The starting design is an antibody Fv modelled against elongation factor Tu from Gammaproteobacteria, possibly a single domain of it. Its heavy chain (HC) and light chain (LC) are numbered sequentially, not by an antibody scheme.

Target sequence: MSFTILAEVEVIKVEHKDCLARFASGARPTISYKGLEVSGSSFASCAINLGDVEEAFPGDKLEIEIGFLNPELHESLMYVGLEFGLYAGPWMIAKGTVSLLSNSI

Starting design: VH: QVQLQQPGAELVKPGASVKLSCKASGYDFTKYSMHWVKQRPGRGLEWIGRIYTGRVMIAYNEKFKSKATLQVDKPSSTAYMQLSSLTSEDSAVYYCARDARNTRGGLAYWGQGTTLTVSS VL: QAVVTQESALTTSPGETVTLTCRSSTGAVTDRHYANWVQEKPDHLFTGLIGGTSNRVPGVPARFSGSLIGDKAALTITGGQTEDEAIYFCALYYRGLDVFGGGTKLTVL

Backbone model:
Amino acid sequence: MSFTILAEVEVIKVEHKDCLARFASGARPTISYKGLEVSGSSFASCAINLGDVEEAFPGDKLEIEIGFLNPELHESLMYVGLEFGLYAGPWMIAKGTVSLLSNSI
Amino acid sequence: QVQLQQPGAELVKPGASVKLSCKASGYDFTKYSMHWVKQRPGRGLEWIGRIYTGRVMIAYNEKFKSKATLQVDKPSSTAYMQLSSLTSEDSAVYYCARDARNTRGGLAYWGQGTTLTVSS
Amino acid sequence: QAVVTQESALTTSPGETVTLTCRSSTGAVTDRHYANWVQEKPDHLFTGLIGGTSNRVPGVPARFSGSLIGDKAALTITGGQTEDEAIYFCALYYRGLDVFGGGTKLTVL
Repeated sequence: MSFTILAEVEVIKVEHKDCLARFASGARPTISYKGLEVSGSSFASCAINLGDVEEAFPGDKLEIEIGFLNPELHESLMYVGLEFGLYAGPWMIAKGTVSLLSNSI
Repeated sequence: QVQLQQPGAELVKPGASVKLSCKASGYDFTKYSMHWVKQRPGRGLEWIGRIYTGRVMIAYNEKFKSKATLQVDKPSSTAYMQLSSLTSEDSAVYYCARDARNTRGGLAYWGQGTTLTVSS
Repeated sequence: QAVVTQESALTTSPGETVTLTCRSSTGAVTDRHYANWVQEKPDHLFTGLIGGTSNRVPGVPARFSGSLIGDKAALTITGGQTEDEAIYFCALYYRGLDVFGGGTKLTVL
């Protein structure tokens, strides 16, 4: 059983030479939820799908799919409106809010 | 181009159910959400819900959660809305509208609407 | 549930600039509400104009623009045309849900 969310994100302009805050489908950033931990960690792995958008760039505001390697760690935390950040290493590359959750049909 | 085809009218009896269709063409059906909107004269527009067709994720307006069921058939690129336990309050024009995947586009493309009449 | 409020009616003249507003009962409208503007012309003809506060739908004339003004979303028609006589709805996004305003009937005289 896979667990996927849809989320509204804003891509962040990172002012650091070692970070290009841009990404495509298949990117594997880490996710950190506002004020929450996943299995004792502030950060967890996720996977990005942009749908028909080829690449997201700083300043873009779009709705994306986010999938999880360990869905059980995330499902119980999830609700529409939950805020989070996406990270490439130490840099926040996007901030977002959950807009839809997978149905258990 | 993007087209959303809806039947023009449906006539049904109180207490019955109806399944309204919205056939999409001109784009990849699985990459967008389809929204459903109710319009009654003098009552403006009411948002019923949306279905993200790629993974069948659904949000409903709480007012319609027990009335409407959103579905899709991916092979035919068709979205459906089933309305149950029909009453005269359900007589309205119902539209499907496709969002833009990025939120920059809003509810860009609309069907012509299906006029539902619930009459004894 | 949030209530979205629009002017019920406005009158303008060809060539004039008119601004329609969209207010949220929950507070100031921000870019996170992704204000969305649609036009209804006679016989239930709906056309999307603006999404994400300010992004014009392809093919929509440049005289239509969207913005935030004060605590509200706004649709501005610069140099209005007689064919712009229509009902204009806004919708605001709240955590996965859209809420429509009551619509503004624009008369062009």

The Fv sits on an acidic surface of strands and loops. HC Arg50 forms a salt bridge with target Glu63, HC Tyr52 and Arg55 engage target Glu65, and HC Tyr32 hydrogen-bonds to target Asp52. HC Met57 lies against a patch including target Leu6 and Leu100, while LC Tyr34 rests on target Glu8.

All structures and binding outcomes here are computed predictions, not measurements. Each round is compared with the parent sequence, the best design up to that point.

## Round 1: HC position 32 and 54

HC Y32H + G54R ranks higher than the start. His32 keeps the tyrosine's hydrogen bond to target Asp52 but loses its packing. Gly54 had no lasting contact, whereas Arg54 forms a salt bridge with target Glu65. That charge pairing plausibly explains the gain, though neither substitution is tested alone. Both enter the parent sequence.

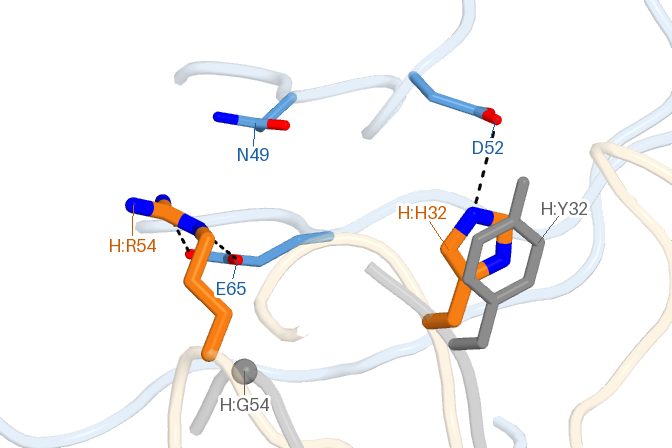
HC Y32H + G54R near target Asn49, Asp52 and Glu65, with old side chains gray, new ones orange and target residues blue. Dashes in these pictures mark polar contacts in a single prediction; the text follows the consensus of the predictions, so the two can differ.

## Round 2: HC position 33

With HC S33R, the modelled interaction gets stronger. The short serine in CDR-H1 only grazed target Glu63, but arginine has the reach and charge to form a salt bridge with it. HC Arg54 also settles against target Asn49. Arg33 is carried forward.

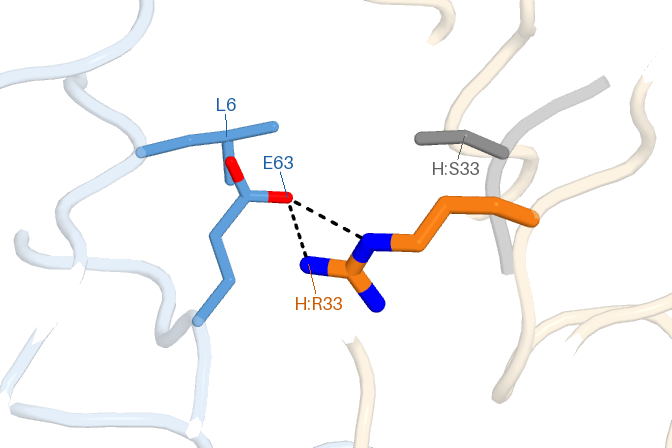
HC S33R beside target Leu6 and Glu63.

## Round 3: HC positions 56, 101 and 103

HC V56G + R101Y + T103L is expected to help. In CDR-H3, Arg101 hardly met the target, whereas Tyr101 makes a backbone hydrogen bond to target Asp52. Leu103 trades threonine's hydrogen bond to the target Glu63 backbone for packing on that residue, and HC Asn102 now bonds to that backbone. Position 56 makes no stable contact either way. A better-seated CDR-H3 may be responsible, and all three substitutions are kept.

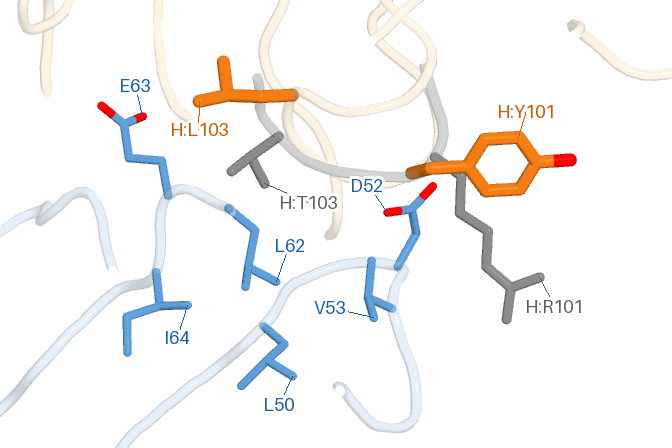
HC T103L and R101Y with target Leu50, Asp52, Val53, Leu62, Glu63 and Ile64.

## Round 4: HC position 100

HC A100P ranks far lower. Both alanine and proline merely brush target Asp52, but HC Asn102 loses its backbone hydrogen bond to that residue, and HC Arg50 its salt bridge to target Glu63. Proline restricts the backbone and probably distorts CDR-H3. The parent sequence stands.

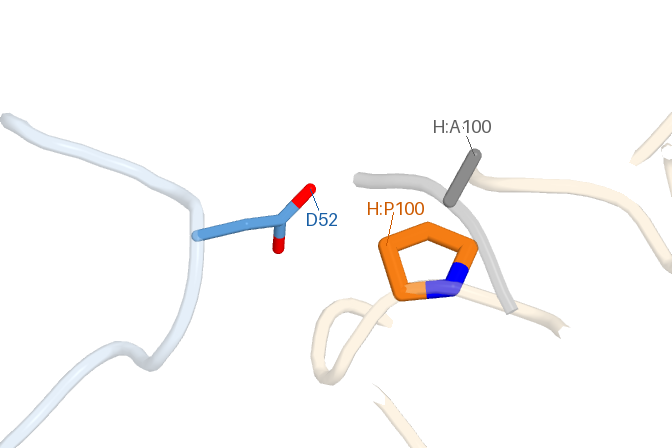
HC A100P next to target Asp52.

## Round 5: LC positions 34 and 93

LC Y34N + Y93R makes the modelled interaction much weaker. Tyr34 lay across target Glu8, Lys61 and Leu62, hydrogen-bonding to Glu8 and the Leu62 backbone. The smaller asparagine holds none of these. Arg93 replaces a hydrogen bond to target Glu63 with salt bridges to Glu8 and Glu63, yet added charge pairing does not rescue the variant, which is dropped.

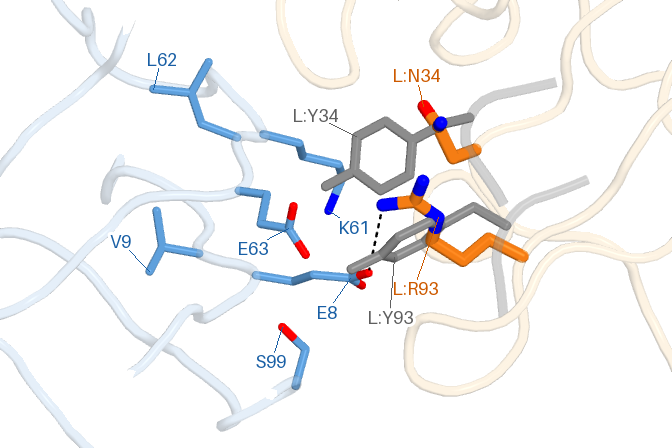
LC Y34N + Y93R among target Glu8, Val9, Lys61, Leu62, Glu63 and Ser99.

## Round 6: HC positions 33 and 54, LC position 93

HC R33S + HC R54G + LC Y93F is expected to hurt badly. The HC reversions remove salt bridges to target Glu63 and Glu65. Phe93, lacking a hydroxyl, gives up its hydrogen bond to Glu63 and lies against target Ser99. Stripping partners from these glutamates is the likely cost, and nothing is retained.

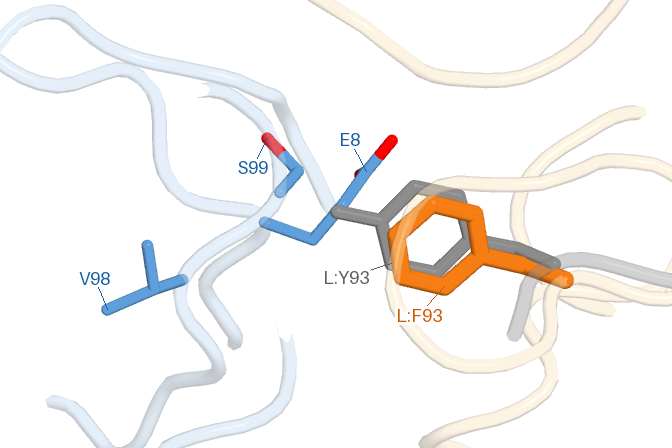
LC Y93F with target Glu8, Val98 and Ser99, the old binder laid onto the new pose.

## Round 7: HC position 54, LC position 32

HC R54K + LC R32I falls far below the parent sequence and is discarded. No reliable pose emerges, so new contacts cannot be read. LC Arg32 had salt bridges to target Glu8 and Glu10, which isoleucine cannot supply. Lys54 keeps a positive charge but may not reach target Glu65 as arginine did. Either change could be responsible.

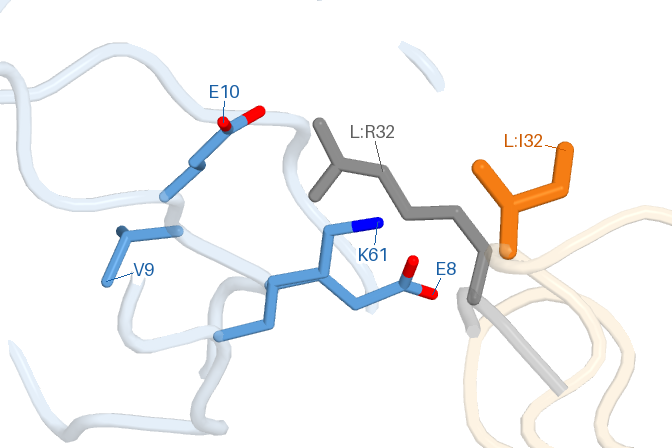
LC R32I near target Glu8, Val9, Glu10 and Lys61.

## Round 8: HC position 33, LC position 98

For HC R33S + LC D98N, the modelled interaction weakens sharply. Ser33 loses arginine's hold on both the side chain and backbone of target Glu63. LC position 98 has no persistent target contact before or after, so suspicion falls on the serine, consistent with round 2. The parent sequence is unchanged.

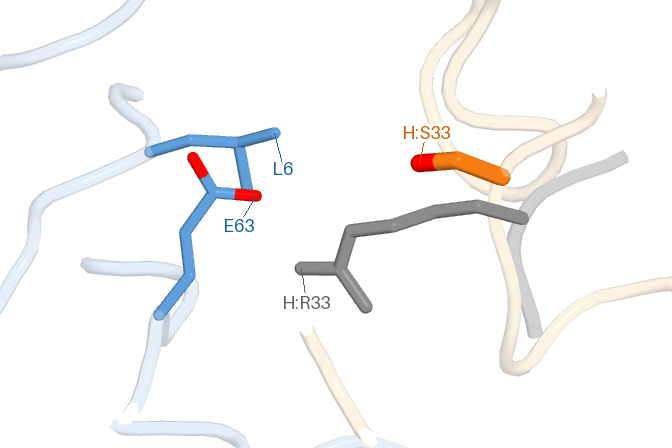
HC R33S with target Leu6 and Glu63.

## Round 9: HC positions 98 and 103, LC position 34

HC R98K + HC L103S + LC Y34E ranks much lower. Position 98 loses only a glancing contact with target Asp52. Ser103 gives up leucine's packing on target Glu63, and Glu34 keeps none of tyrosine's contacts around target Glu8. Lost packing and like-charge repulsion may both contribute. The set is rejected.

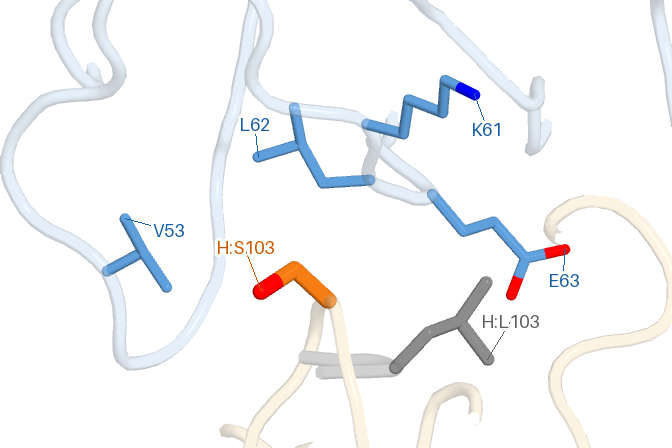
HC L103S beside target Val53, Lys61, Leu62 and Glu63.

## Round 10: HC positions 33, 50 and 102

HC R33W + R50Q + N102G is expected to hurt greatly and is not adopted. The complex cannot be placed with confidence. Both arginines had paired with target Glu63, while Asn102 bonded to its backbone and to target Asp52. The replacements carry no charge, and glycine may also loosen the loop.

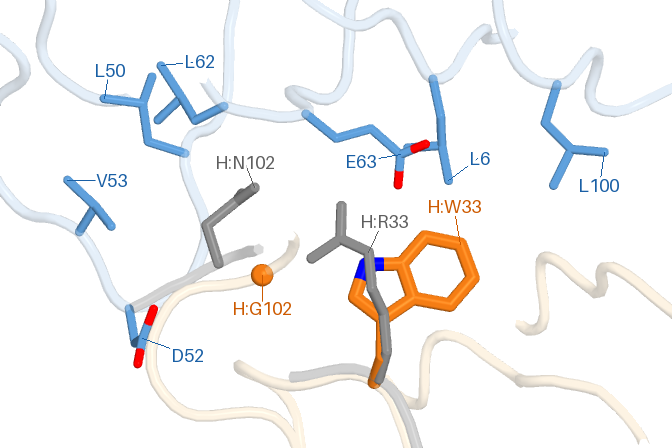
HC N102G and R33W laid onto the earlier design's pose, with target Leu6, Leu50, Asp52, Val53, Leu62, Glu63 and Leu100.

## Round 11: HC positions 33 and 50

HC R33P + R50Y leaves the modelled interaction far weaker, again without a dependable pose. Neither proline nor tyrosine can replace the salt bridges to target Glu63, which suggests that this glutamate needs a positive partner. Proline may also strain CDR-H1. The arginines stay.

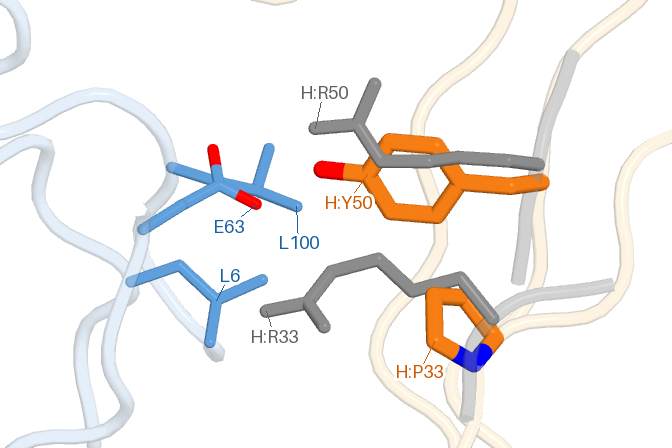
HC R50Y + R33P laid onto the earlier design's pose, with target Leu6, Glu63 and Leu100.

## Round 12: LC position 34

LC D34 in place of tyrosine, the single substitution Y34D, ranks far lower. The pose becomes uncertain, showing how much the prediction depends on Tyr34. Aspartate might repel target Glu8, but neutral asparagine also lost these contacts, so the missing ring and hydroxyl are the more general explanation. Tyr34 remains.

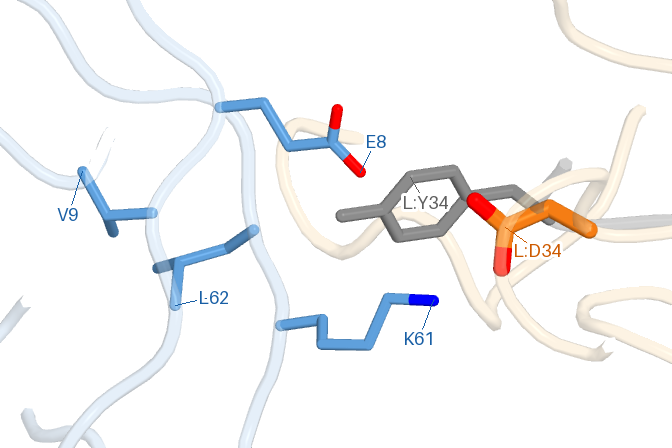
LC Y34D with target Glu8, Val9, Lys61 and Leu62.

## Round 13: HC positions 55 and 100

HC R55L + A100K strengthens the modelled interaction. Leu55 gives up a salt bridge to target Glu65 and packs against target Thr4. Lys100 rests on target Asp52, which alanine scarcely reached, and its charge may suit that acidic neighbour, although no salt bridge appears. HC Tyr52 shifts its hydrogen bond from target Glu65 to Glu63. The contributions cannot be separated, and both substitutions join the parent sequence.

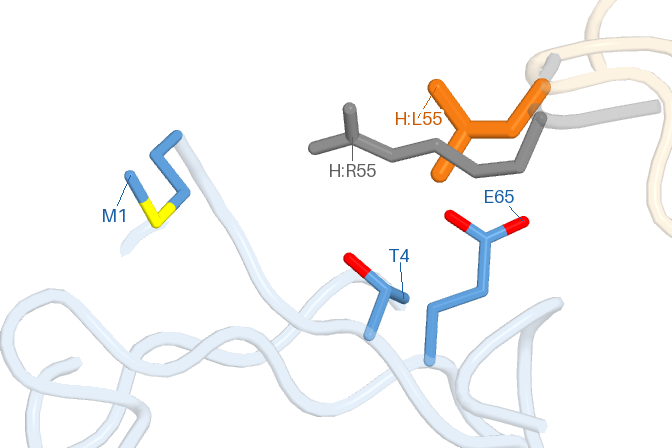
HC R55L near target Met1, Thr4 and Glu65.

## Round 14: HC position 101

HC Y101R ranks about the same. Arginine preserves the backbone hydrogen bonds to target Asp52 and Glu63, turns the hydrogen bond with target Glu65 into a salt bridge, and loses packing on target Leu50. Gain and loss seem to balance, and Tyr101 is kept.

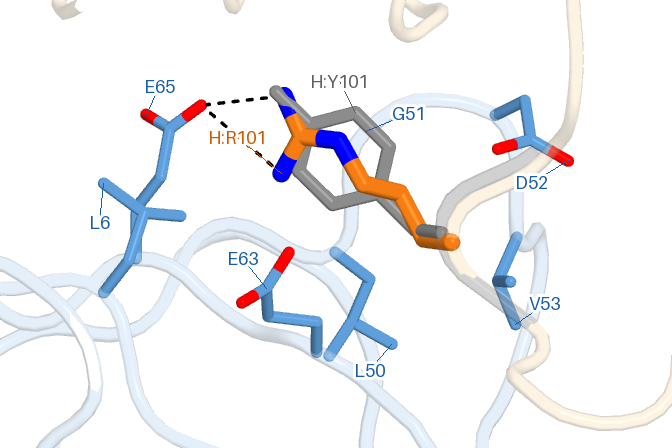
HC Y101R with target Leu6, Leu50, Gly51, Asp52, Val53, Glu63 and Glu65.

## Round 15: HC positions 31 and 101

HC K31P + Y101F is expected to hurt considerably. Pro31 still packs on target Gly51 and Asp52 but loses lysine's backbone hydrogen bond to Asp52. Phe101 packs more widely, yet no longer hydrogen-bonds to target Asp52, Glu63 or Glu65. Extra packing apparently cannot replace these polar links, and the pair is set aside.

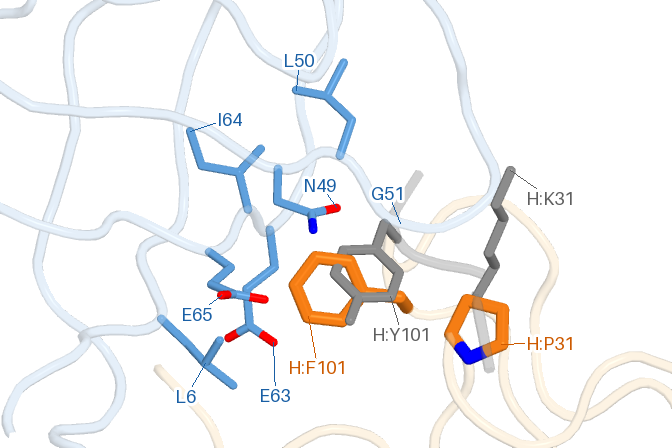
HC Y101F + K31P with target Leu6, Asn49, Leu50, Gly51, Glu63, Ile64 and Glu65.

## The resulting design

The best design comes from round 13. It carries HC Y32H + S33R + G54R + R55L + V56G + A100K + R101Y + T103L with the LC unchanged, and it ranks far higher than the start, with a confidently predicted interface.

Final design: VH: QVQLQQPGAELVKPGASVKLSCKASGYDFTKHRMHWVKQRPGRGLEWIGRIYTRLGMIAYNEKFKSKATLQVDKPSSTAYMQLSSLTSEDSAVYYCARDKYNLRGGLAYWGQGTTLTVSS VL: QAVVTQESALTTSPGETVTLTCRSSTGAVTDRHYANWVQEKPDHLFTGLIGGTSNRVPGVPARFSGSLIGDKAALTITGGQTEDEAIYFCALYYRGLDVFGGGTKLTVL

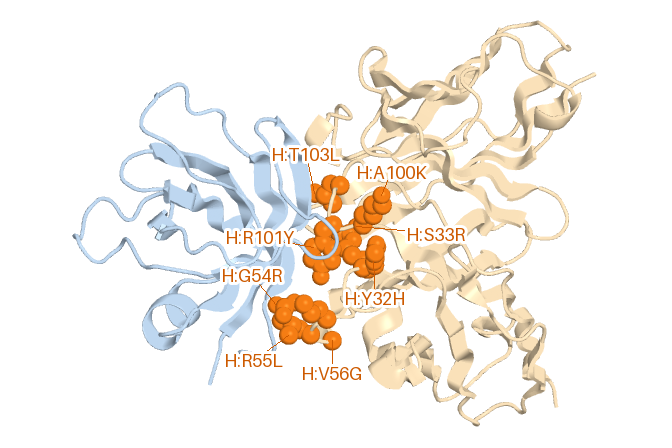
The whole final complex, with the target pale blue, the binder pale orange and side chains that differ from the start as orange spheres.

## What this target wants

The predictions favor long, positive side chains facing the target's glutamates: HC Arg33 at Glu63, HC Arg54 at Glu65 and LC Arg32 at Glu8. Of these, only Arg33 is supported by a lone substitution. They also favor LC Tyr34, whose ring and hydroxyl both engage target Glu8.

In CDR-H3, HC position 101 does comparably with tyrosine or arginine, each offering a polar tip to target Glu65 while its backbone bonds to target Asp52 and Glu63. HC Lys31 and Lys100 flank target Asp52. Nonpolar packing comes from HC Leu103 along target Lys61 to Glu63, and from HC Leu55 and Met57 around target Thr4.

The predictions argue against proline at HC position 100, small or acidic residues at LC position 34, and removing the positive charge at HC position 33. Added salt bridges or packing are not expected to help reliably when the surrounding hydrogen bonds are lost.